Scientist: The target is a DUF488 domain-containing protein from a Chloroflexota bacterium, and the binder is a 70-residue minibinder.
Target sequence: MKNHSPEAIYTIGVYGYGEAAFFAALQAHGIDLFVDIRRRRGMRGARYKFVNSSYLRAKLASLGIDYAHLLELAPTPRIRSLQDLVDQQQRLQRRSDRQDLCKEYVHEYKRDILRVYKRKPERKFVAKDALIRARQLADIPDAQPVLRPALFCVEGEPRACHRSLAAAEIAKQLGVEVKHIVAS
Starting binder, the first parent: MSDLEDLSPEEIARLYESFLNNYETAVEQYPEIIAEAGEDERAEVLQEWREDLATLRRYLERILAAARAQ

Co-folded model of the target and the binder:
Amino acid sequence: MKNHSPEAIYTIGVYGYGEAAFFAALQAHGIDLFVDIRRRRGMRGARYKFVNSSYLRAKLASLGIDYAHLLELAPTPRIRSLQDLVDQQQRLQRRSDRQDLCKEYVHEYKRDILRVYKRKPERKFVAKDALIRARQLADIPDAQPVLRPALFCVEGEPRACHRSLAAAEIAKQLGVEVKHIVAS
Amino acid sequence: MSDLEDLSPEEIARLYESFLNNYETAVEQYPEIIAEAGEDERAEVLQEWREDLATLRRYLERILAAARAQ
């Protein structure tokens, strides 16, 4: 494999962005691979429809940014339900209002998705292999480097999103930094 | 795409294993995602599923071409 290590693992959300600002942020940070880690890729309503799958992929392609839907990093319904209960107890009106992930969510995501706690090495999440899978899903030529991948889910606050957990584990294994792209 | 032709047999095997992991994820999760979708979302979810499968098929074809070139 003629793969190159990324320079950093980026994250980006969509809440708080208008369409032009969202894509400008990707370009300003030189993102070369957009890694969509949502289970469902459809947004209801007009405000954020620019991240709906068909439009998003076409727009990214027009900007020279490759796209991969890396479903393996999406939370399961069970993991999501752990946070939905806490959101209800905190009387949150919208997902965009969430500021943190609860301990149960974090533990279950790390256990079941990132497989950090597995005893057998062959069952653990391996960041290099996940990046190979993302390259396959993006149909990237083997000789083309991926230097600045960005993990995407919708939440505005990185601490409120599984993208921060996934980015942290990938960056840890690769020995690189995490860079959260946030709306100003 | 032509770069796959430079791969060693061991590299091709690793690409195939990664493809299988991508395929298994899609097969395991999409039936549940489709079942969870409301009627107003079903067509969109089915389209997303077809796009993911088409991508995997194209990559499988590249792996097979690389294996044949050995």

Colleague: Everything we say about structure or binding is computed; none of it has been measured in a laboratory.

Scientist: The first step is Glu44 to Gly, in the binder's helix 2. Glu44 only grazes the target's Asn52. Is this mutation neutral as far as predicted binding goes?

Colleague: No, it's predicted to be beneficial, by a plain margin, so Gly44 enters the parent. Gly44 itself has no steady target contact. Elsewhere, the binder's Asn21 now rests against the target's Arg133, and Glu48 hydrogen-bonds to Ser53, while Asp3 loses its contacts with Ala143 and Thr25 its contact with Glu72. These mixed changes don't clearly explain the gain.

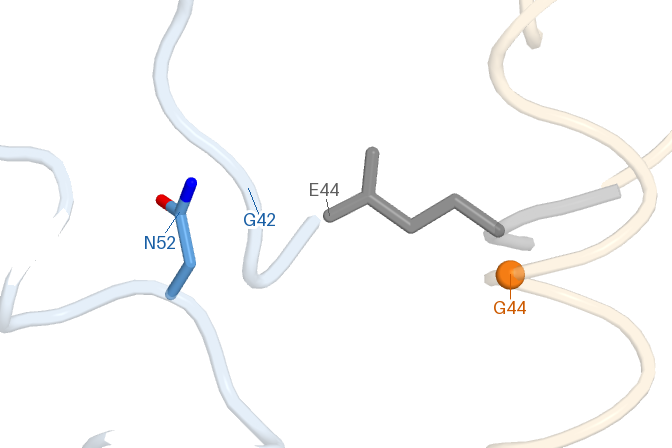
Glu44 to Gly, with the old side chain in gray, the new residue in orange and the target's Gly42 and Asn52 in blue. Only one of the repeated predictions is pictured each time, with dashes for its possible hydrogen bonds; a bond that most other predictions lack is treated as absent in the text.

Scientist: Now Arg58 to Met, also in helix 2. Arg58 forms a salt bridge, a pairing of opposite charges, with the target's Asp139. Is the mutated binder predicted to bind worse than the parent?

Colleague: Yes, far worse, so Arg58 stays. The model can't place this variant reliably, so its contacts can't be read. A likely reason is that methionine has no charge to pair with Asp139.

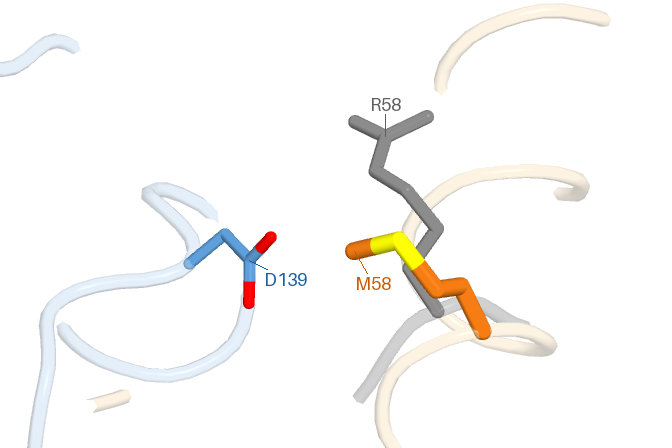
Arg58 to Met, laid onto the earlier design's pose, with the target's Asp139.

Scientist: Take Ser18 to Ala, in helix 1. Ser18 sits lightly near the target's Asp129, Ile132, Arg133 and Gln136. Beneficial, detrimental or neutral?

Colleague: Neutral, by prediction, and the parent is unchanged. Ala18 stays loosely near Ile132, Arg133 and Gln136. Serine's hydroxyl had no firm contact to lose, which probably explains the small effect.

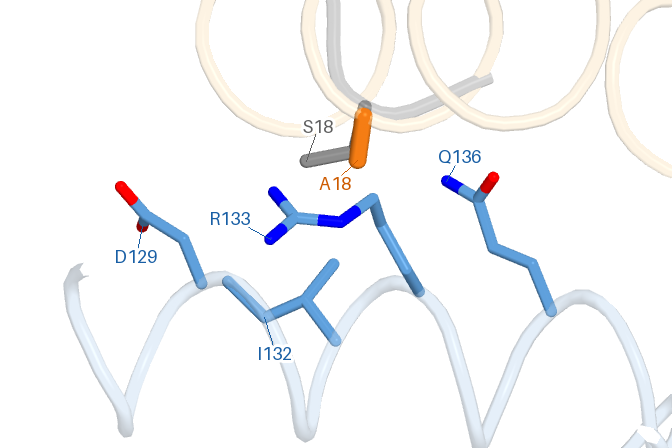
Ser18 to Ala, with the target's Asp129, Ile132, Arg133 and Gln136.

Scientist: Next, Glu11 to Gln, in helix 1, where Glu11 lies against the target's Met1. Is the variant predicted to be a stronger binder than the parent?

Colleague: No, roughly equivalent, and Glu11 is kept. Gln11 loses steady contact with Met1, while the backbone of the binder's Glu36 gains a hydrogen bond to the target's Arg40. The Met1 contact seems to contribute little.

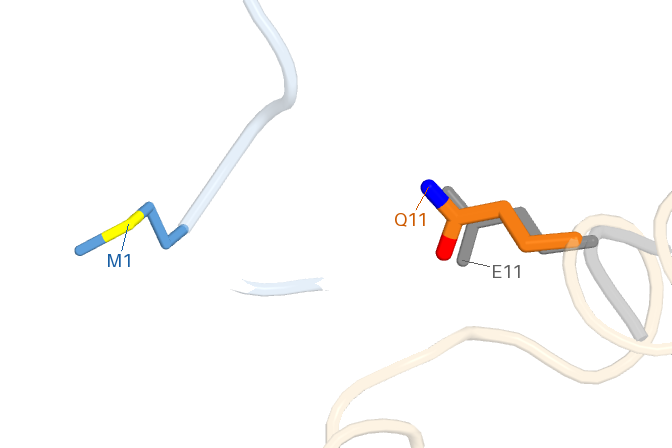
Glu11 to Gln, with the target's Met1.

Scientist: Consider Glu48 to Val, in helix 2. Glu48 forms a salt bridge with the target's Arg41, lies against it, and hydrogen-bonds to Ser53. Is the change harmful or helpful to the modelled complex?

Colleague: Harmful, by a plain margin in the predictions, so the parent keeps Glu48. Val48 still touches Arg41, but the salt bridge and the Ser53 hydrogen bond are gone. The binder's Glu41 also loses its salt bridge with Arg44. Valine probably fails here because it offers an arginine neither charge nor polarity.

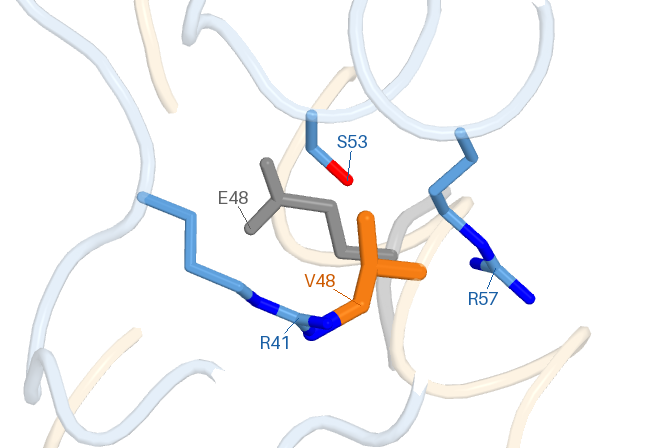
Glu48 to Val, with the target's Arg41, Ser53 and Arg57.

Scientist: Same position, but Glu48 to Trp. The same Arg41 and Ser53 contacts are at stake. Is this one neutral for predicted binding?

Colleague: No, it's detrimental, and the predicted loss is large. Glu48 remains in the parent. Trp48 lies against both Arg41 and Ser53, yet the salt bridge is lost. So are the binder's Asn21 contact with Arg133, Tyr30's with Leu71 and Glu41's salt bridge with Arg44. Surface contact apparently doesn't make up for the missing negative charge.

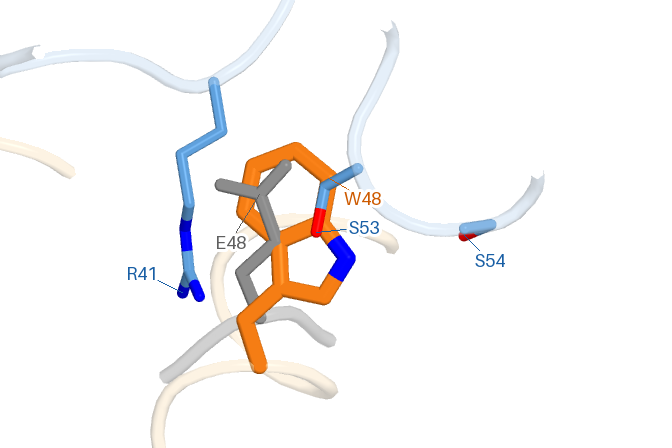
Glu48 to Trp, with the target's Arg41, Ser53 and Ser54.

Scientist: Back in helix 1, try Phe19 to Tyr. Phe19 hydrogen-bonds to the target's Gln136 through its backbone, not its ring. Is this variant expected to bind worse than the parent?

Colleague: Yes, much worse, so Phe19 stays. The modelled binder shifts, and Tyr19 has no steady target contact. Asp3 and Glu11 gain salt bridges with Arg135 and Lys128, but Asp3 also nears the like-charged Asp142. Leu4, Leu15 and Asn21 lose contacts. Perhaps the added hydroxyl is poorly tolerated where Phe19 sits, though the contacts don't prove it.

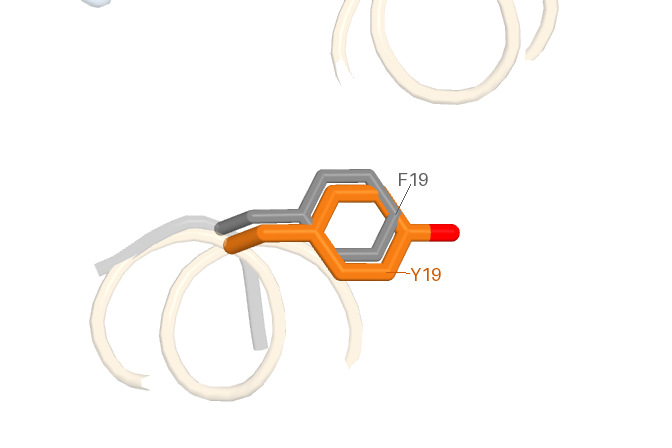
Phe19 to Tyr, with the old binder laid onto the new pose; no target residue is close enough to be drawn.

Scientist: Then Thr55 to Met, in helix 2. Thr55 lies against the target's Leu137 and Asp139. Which label fits: beneficial, detrimental or neutral?

Colleague: Detrimental, by a plain predicted margin, and the parent keeps Thr55. Met55 only skims Arg57 and Leu137. Thr25 regains contact with Glu72 and Asp52 hydrogen-bonds to His69, but Asn21 leaves Arg133. The longer side chain probably fits less well in this spot.

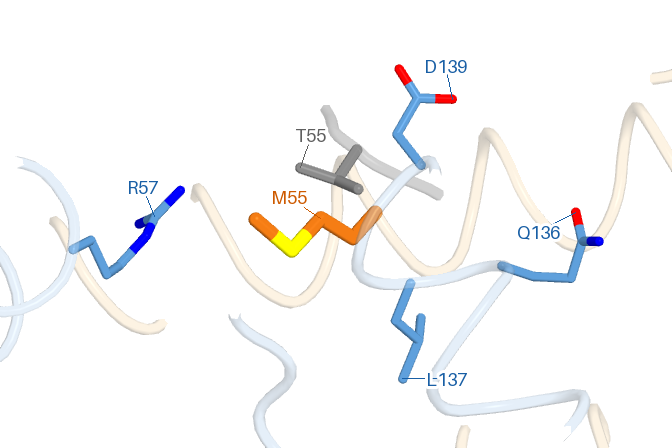
Thr55 to Met, with the target's Arg57, Gln136, Leu137 and Asp139.

Scientist: Gly38 to Asp is in the loop between the helices. Gly38 just brushes the target's Arg40. Is the variant a stronger binder in the predictions?

Colleague: No, far weaker, so Gly38 stays. Yet Asp38 gains a salt bridge with Arg44, and Thr25, Glu48 and Asp52 gain contacts too. Against that, the backbone hydrogen bonds of Leu15 and Phe19 to Gln136 disappear, as does Asn22's to the backbone of Arg133. One possibility is that the loop needs glycine's small size; a new salt bridge clearly isn't enough.

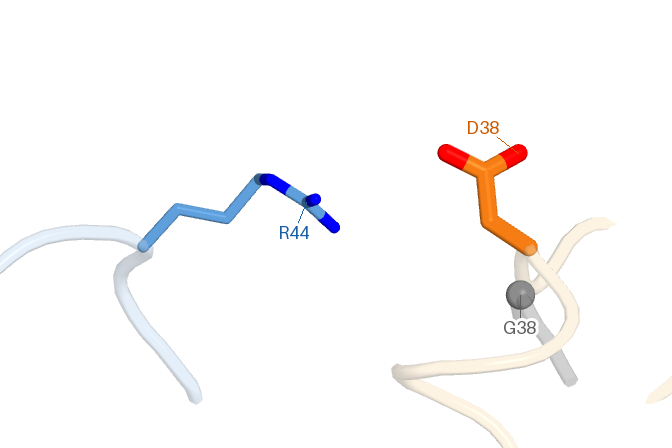
Gly38 to Asp, with the target's Arg44.

Scientist: Glu11 again, this time to Asp. It still starts from the contact with the target's Met1. Harmful or helpful to the complex?

Colleague: Neither; it's predicted to be roughly neutral, and the parent stays as it was. Asp11 keeps the Met1 contact and the negative charge, so little really changes.

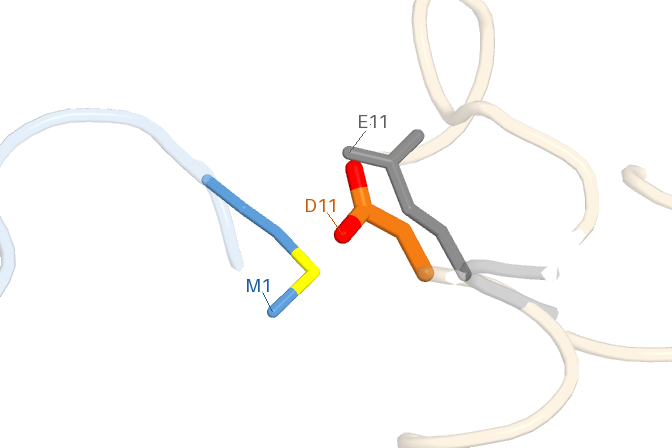
Glu11 to Asp, with the target's Met1.

Scientist: Glu32 to Val, in helix 1, involves a salt bridge with the target's Arg39. Is that a neutral swap for predicted binding?

Colleague: No, it's detrimental, with a large predicted loss. Glu32 stays in the parent. Val32 merely skims Arg39, and Glu48 loses its hydrogen bond to Ser53, despite new contacts from Thr25 to Glu72 and Asp52 to His69. The likely cause is the lost charge opposite Arg39.

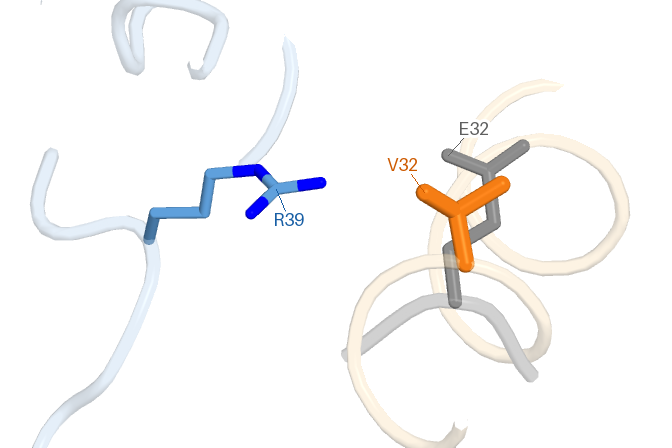
Glu32 to Val, with the target's Arg39.

Scientist: What about Arg62 to Ser, in helix 2? Arg62 forms a salt bridge with the target's Asp139. Does the model expect worse binding than the parent's?

Colleague: Yes, far worse, so Arg62 stays. Ser62 makes no steady contact and the binder shifts. Arg58 still lies against Asp139, but Leu4 loses Asp142, and the backbones of Leu15 and Phe19 lose Gln136. Serine is short and uncharged, so it probably can't replace arginine opposite an acid.

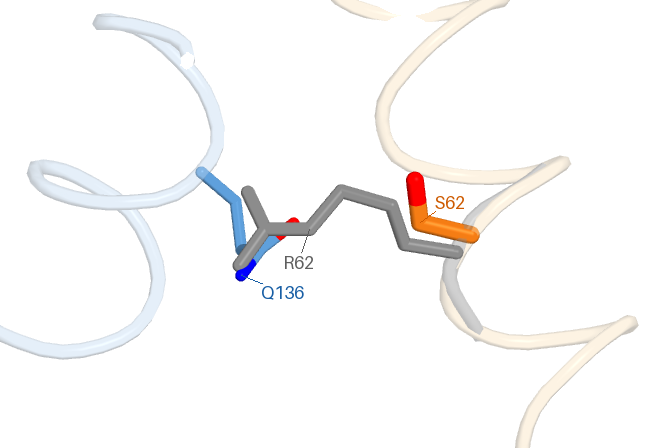
Arg62 to Ser, with the old binder laid onto the new pose and the target's Gln136.

Scientist: Asp52 to His, in helix 2, puts a salt bridge with the target's Arg41 at risk. What's the label: beneficial, detrimental or neutral?

Colleague: Neutral, as predicted, and the parent keeps Asp52. The binder shifts: His52 lies against Leu137, Arg14 and Glu17 reach Glu122, and Ser18 hydrogen-bonds to Asp129. Leu4, Leu15 and Phe19 lose contacts. The new contacts may offset the lost ones.

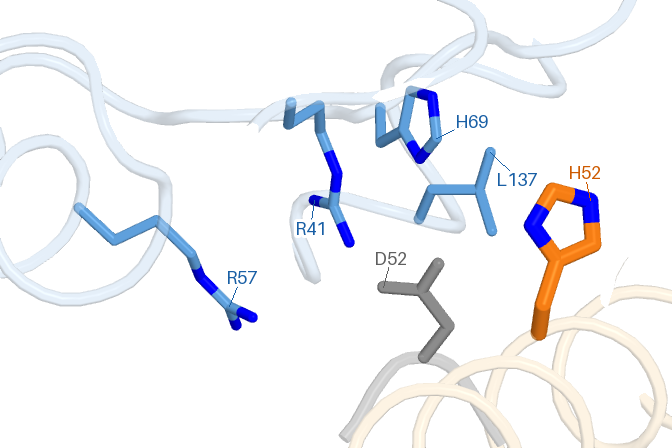
Asp52 to His, with the target's Arg41, Arg57, His69 and Leu137.

Scientist: Glu41 to Gln is also in helix 2. Glu41 has salt bridges with the target's Arg40 and Arg44. Is the variant predicted to be stronger than the parent?

Colleague: No, equivalent, so Glu41 is retained. Gln41 hydrogen-bonds to both arginines and lies against Arg44. Polarity alone seems to suffice here.

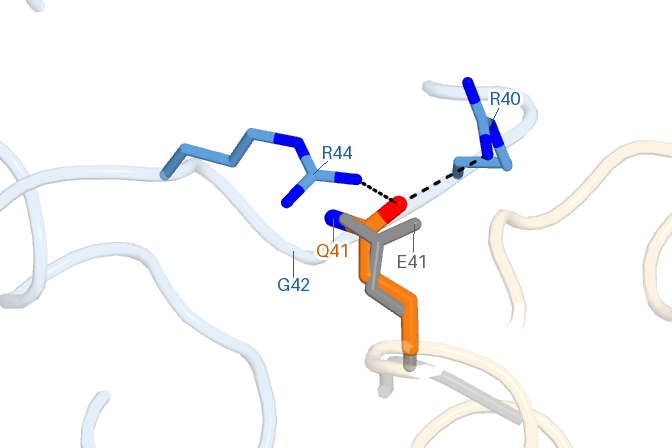
Glu41 to Gln, with the target's Arg40, Gly42 and Arg44.

Scientist: Now Leu15 to Gln, in helix 1. Leu15's side chain touches the target's Met1, and its backbone hydrogen-bonds to Gln136. Harmful or helpful to the modelled complex?

Colleague: Helpful, by a plain predicted margin. Gln15 joins Gly44 in the parent. The backbone bond remains, Gln15 adds another hydrogen bond to Gln136, and Ser18 now lies against Ile132. The Met1 contact goes. A polar side chain probably suits polar Gln136 better.

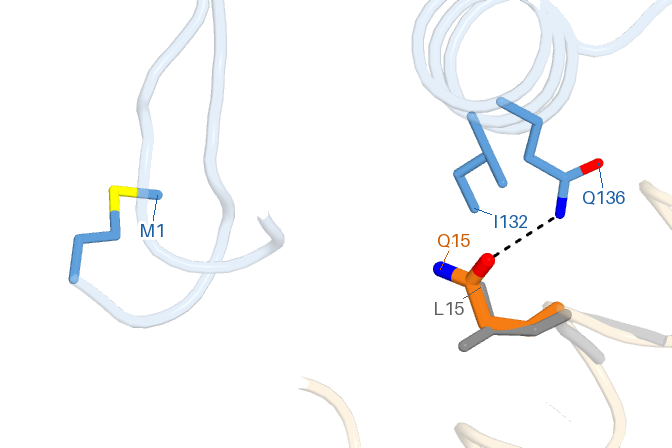
Leu15 to Gln, with the target's Met1, Ile132 and Gln136.

Scientist: With that parent, Glu32 to Gln tests the salt bridge with the target's Arg39 again. Is it a neutral change in predicted binding?

Colleague: No, it's detrimental, by a plain margin, and Glu32 stays. Gln32 only skims Arg39 and Pro77. The binder shifts: Leu4, Arg14 and Gln15's backbone lose contacts, although Ser18 and Asn22 gain hydrogen bonds. Unlike at position 41, polarity without charge seems insufficient.

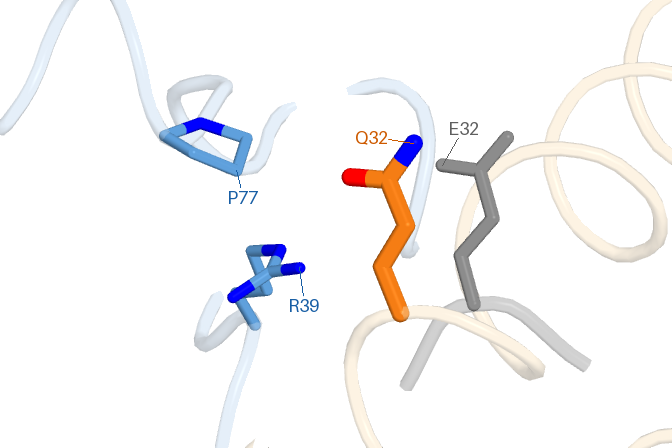
Glu32 to Gln, with the target's Arg39 and Pro77.

Scientist: Ile33 to Phe, in helix 1, swaps one greasy side chain for a larger one. Ile33 lies against the target's Arg39, Arg40 and Leu71. Would the result bind worse than the parent?

Colleague: Yes, far worse in the predictions, so Ile33 stays. Phe33 keeps both arginine contacts but loses Leu71. The binder shifts, costing Leu4 and Arg14 their contacts and bringing Asp3 close to like-charged Asp142, though Asp3 also pairs with Arg135. The bulkier ring probably doesn't fit in isoleucine's place.

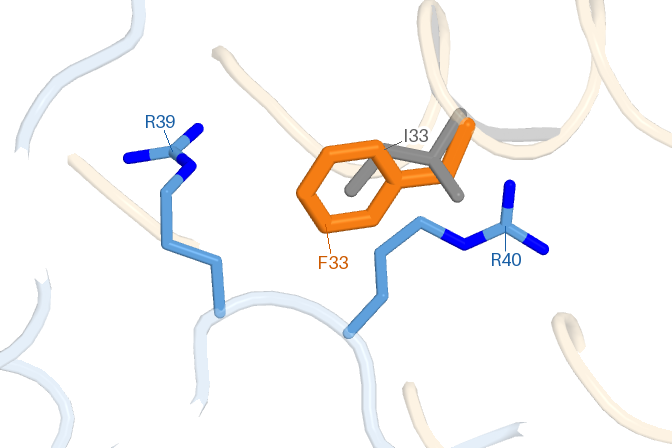
Ile33 to Phe, with the old binder laid onto the new pose and the target's Arg39 and Arg40.

Scientist: And Tyr30 to Glu, in helix 1? Tyr30 hydrogen-bonds to the target's Arg41 and His69 and lies against Leu71. Beneficial, detrimental or neutral?

Colleague: Detrimental, and the predicted loss is large; the parent keeps Tyr30. Glu30 has no steady target contact, and the binder adopts a different pose. Glutamate could in principle pair with Arg41, but it lacks the aromatic ring that meets Leu71, which may be why it fails.

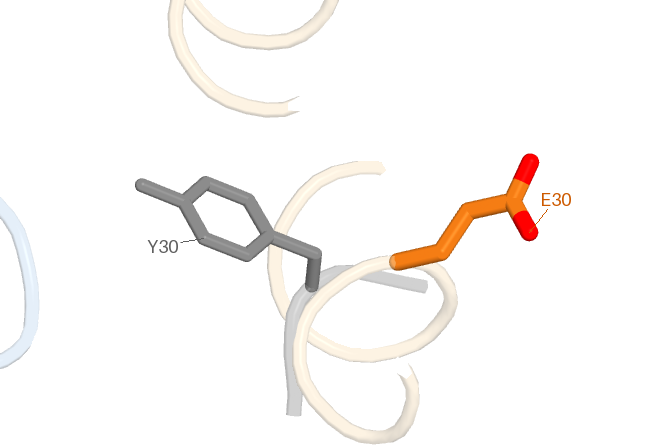
Tyr30 to Glu, with the old binder laid onto the new pose; no target residue is close enough to be drawn.

Scientist: So where does the design end up?

Colleague: With two mutations, Glu44 to Gly and Leu15 to Gln, and predicted binding far better than the start's.
Final binder: MSDLEDLSPEEIARQYESFLNNYETAVEQYPEIIAEAGEDERAGVLQEWREDLATLRRYLERILAAARAQ

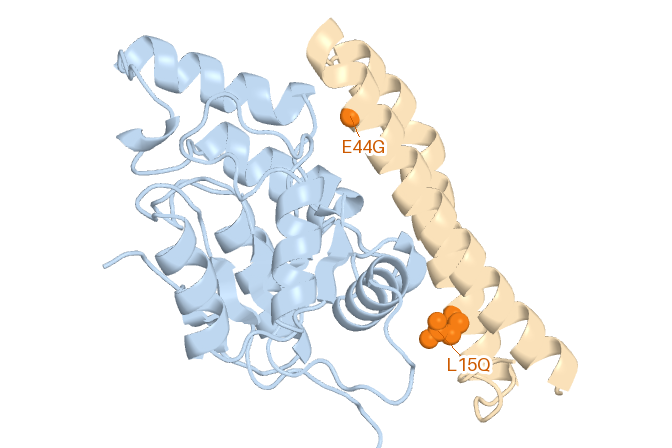
The whole final complex, with the target in pale blue, the binder in pale orange and the side chains that differ from the start as orange spheres.

Scientist: What does this target want from a binder?

Colleague: The predictions favor matching its charges. Its arginines call for acids at binder positions 32 and 48: position 32 tolerates neither valine nor glutamine, and position 48 neither valine nor tryptophan. Its Asp139 calls for arginine at 58 and 62, though each was tested with only one replacement.

Scientist: Is every charge essential?

Colleague: No. Glutamine at 41 and histidine at 52 are predicted to be neutral, as are both changes at 11 and alanine at 18. Between the charges, the target's Leu71 favors Tyr30 and Ile33, and Leu137 favors a compact Thr55. Near Gln136, glutamine at 15 is favored, and Phe19 is best left alone.

Scientist: And what should be avoided?

Colleague: Removing the acids at 32 and 48 or the arginines at 58 and 62, enlarging 33 or 55, and putting aspartate at 38, even though it gains a salt bridge. Glycine at 44 is favored too, but for reasons the contacts leave open.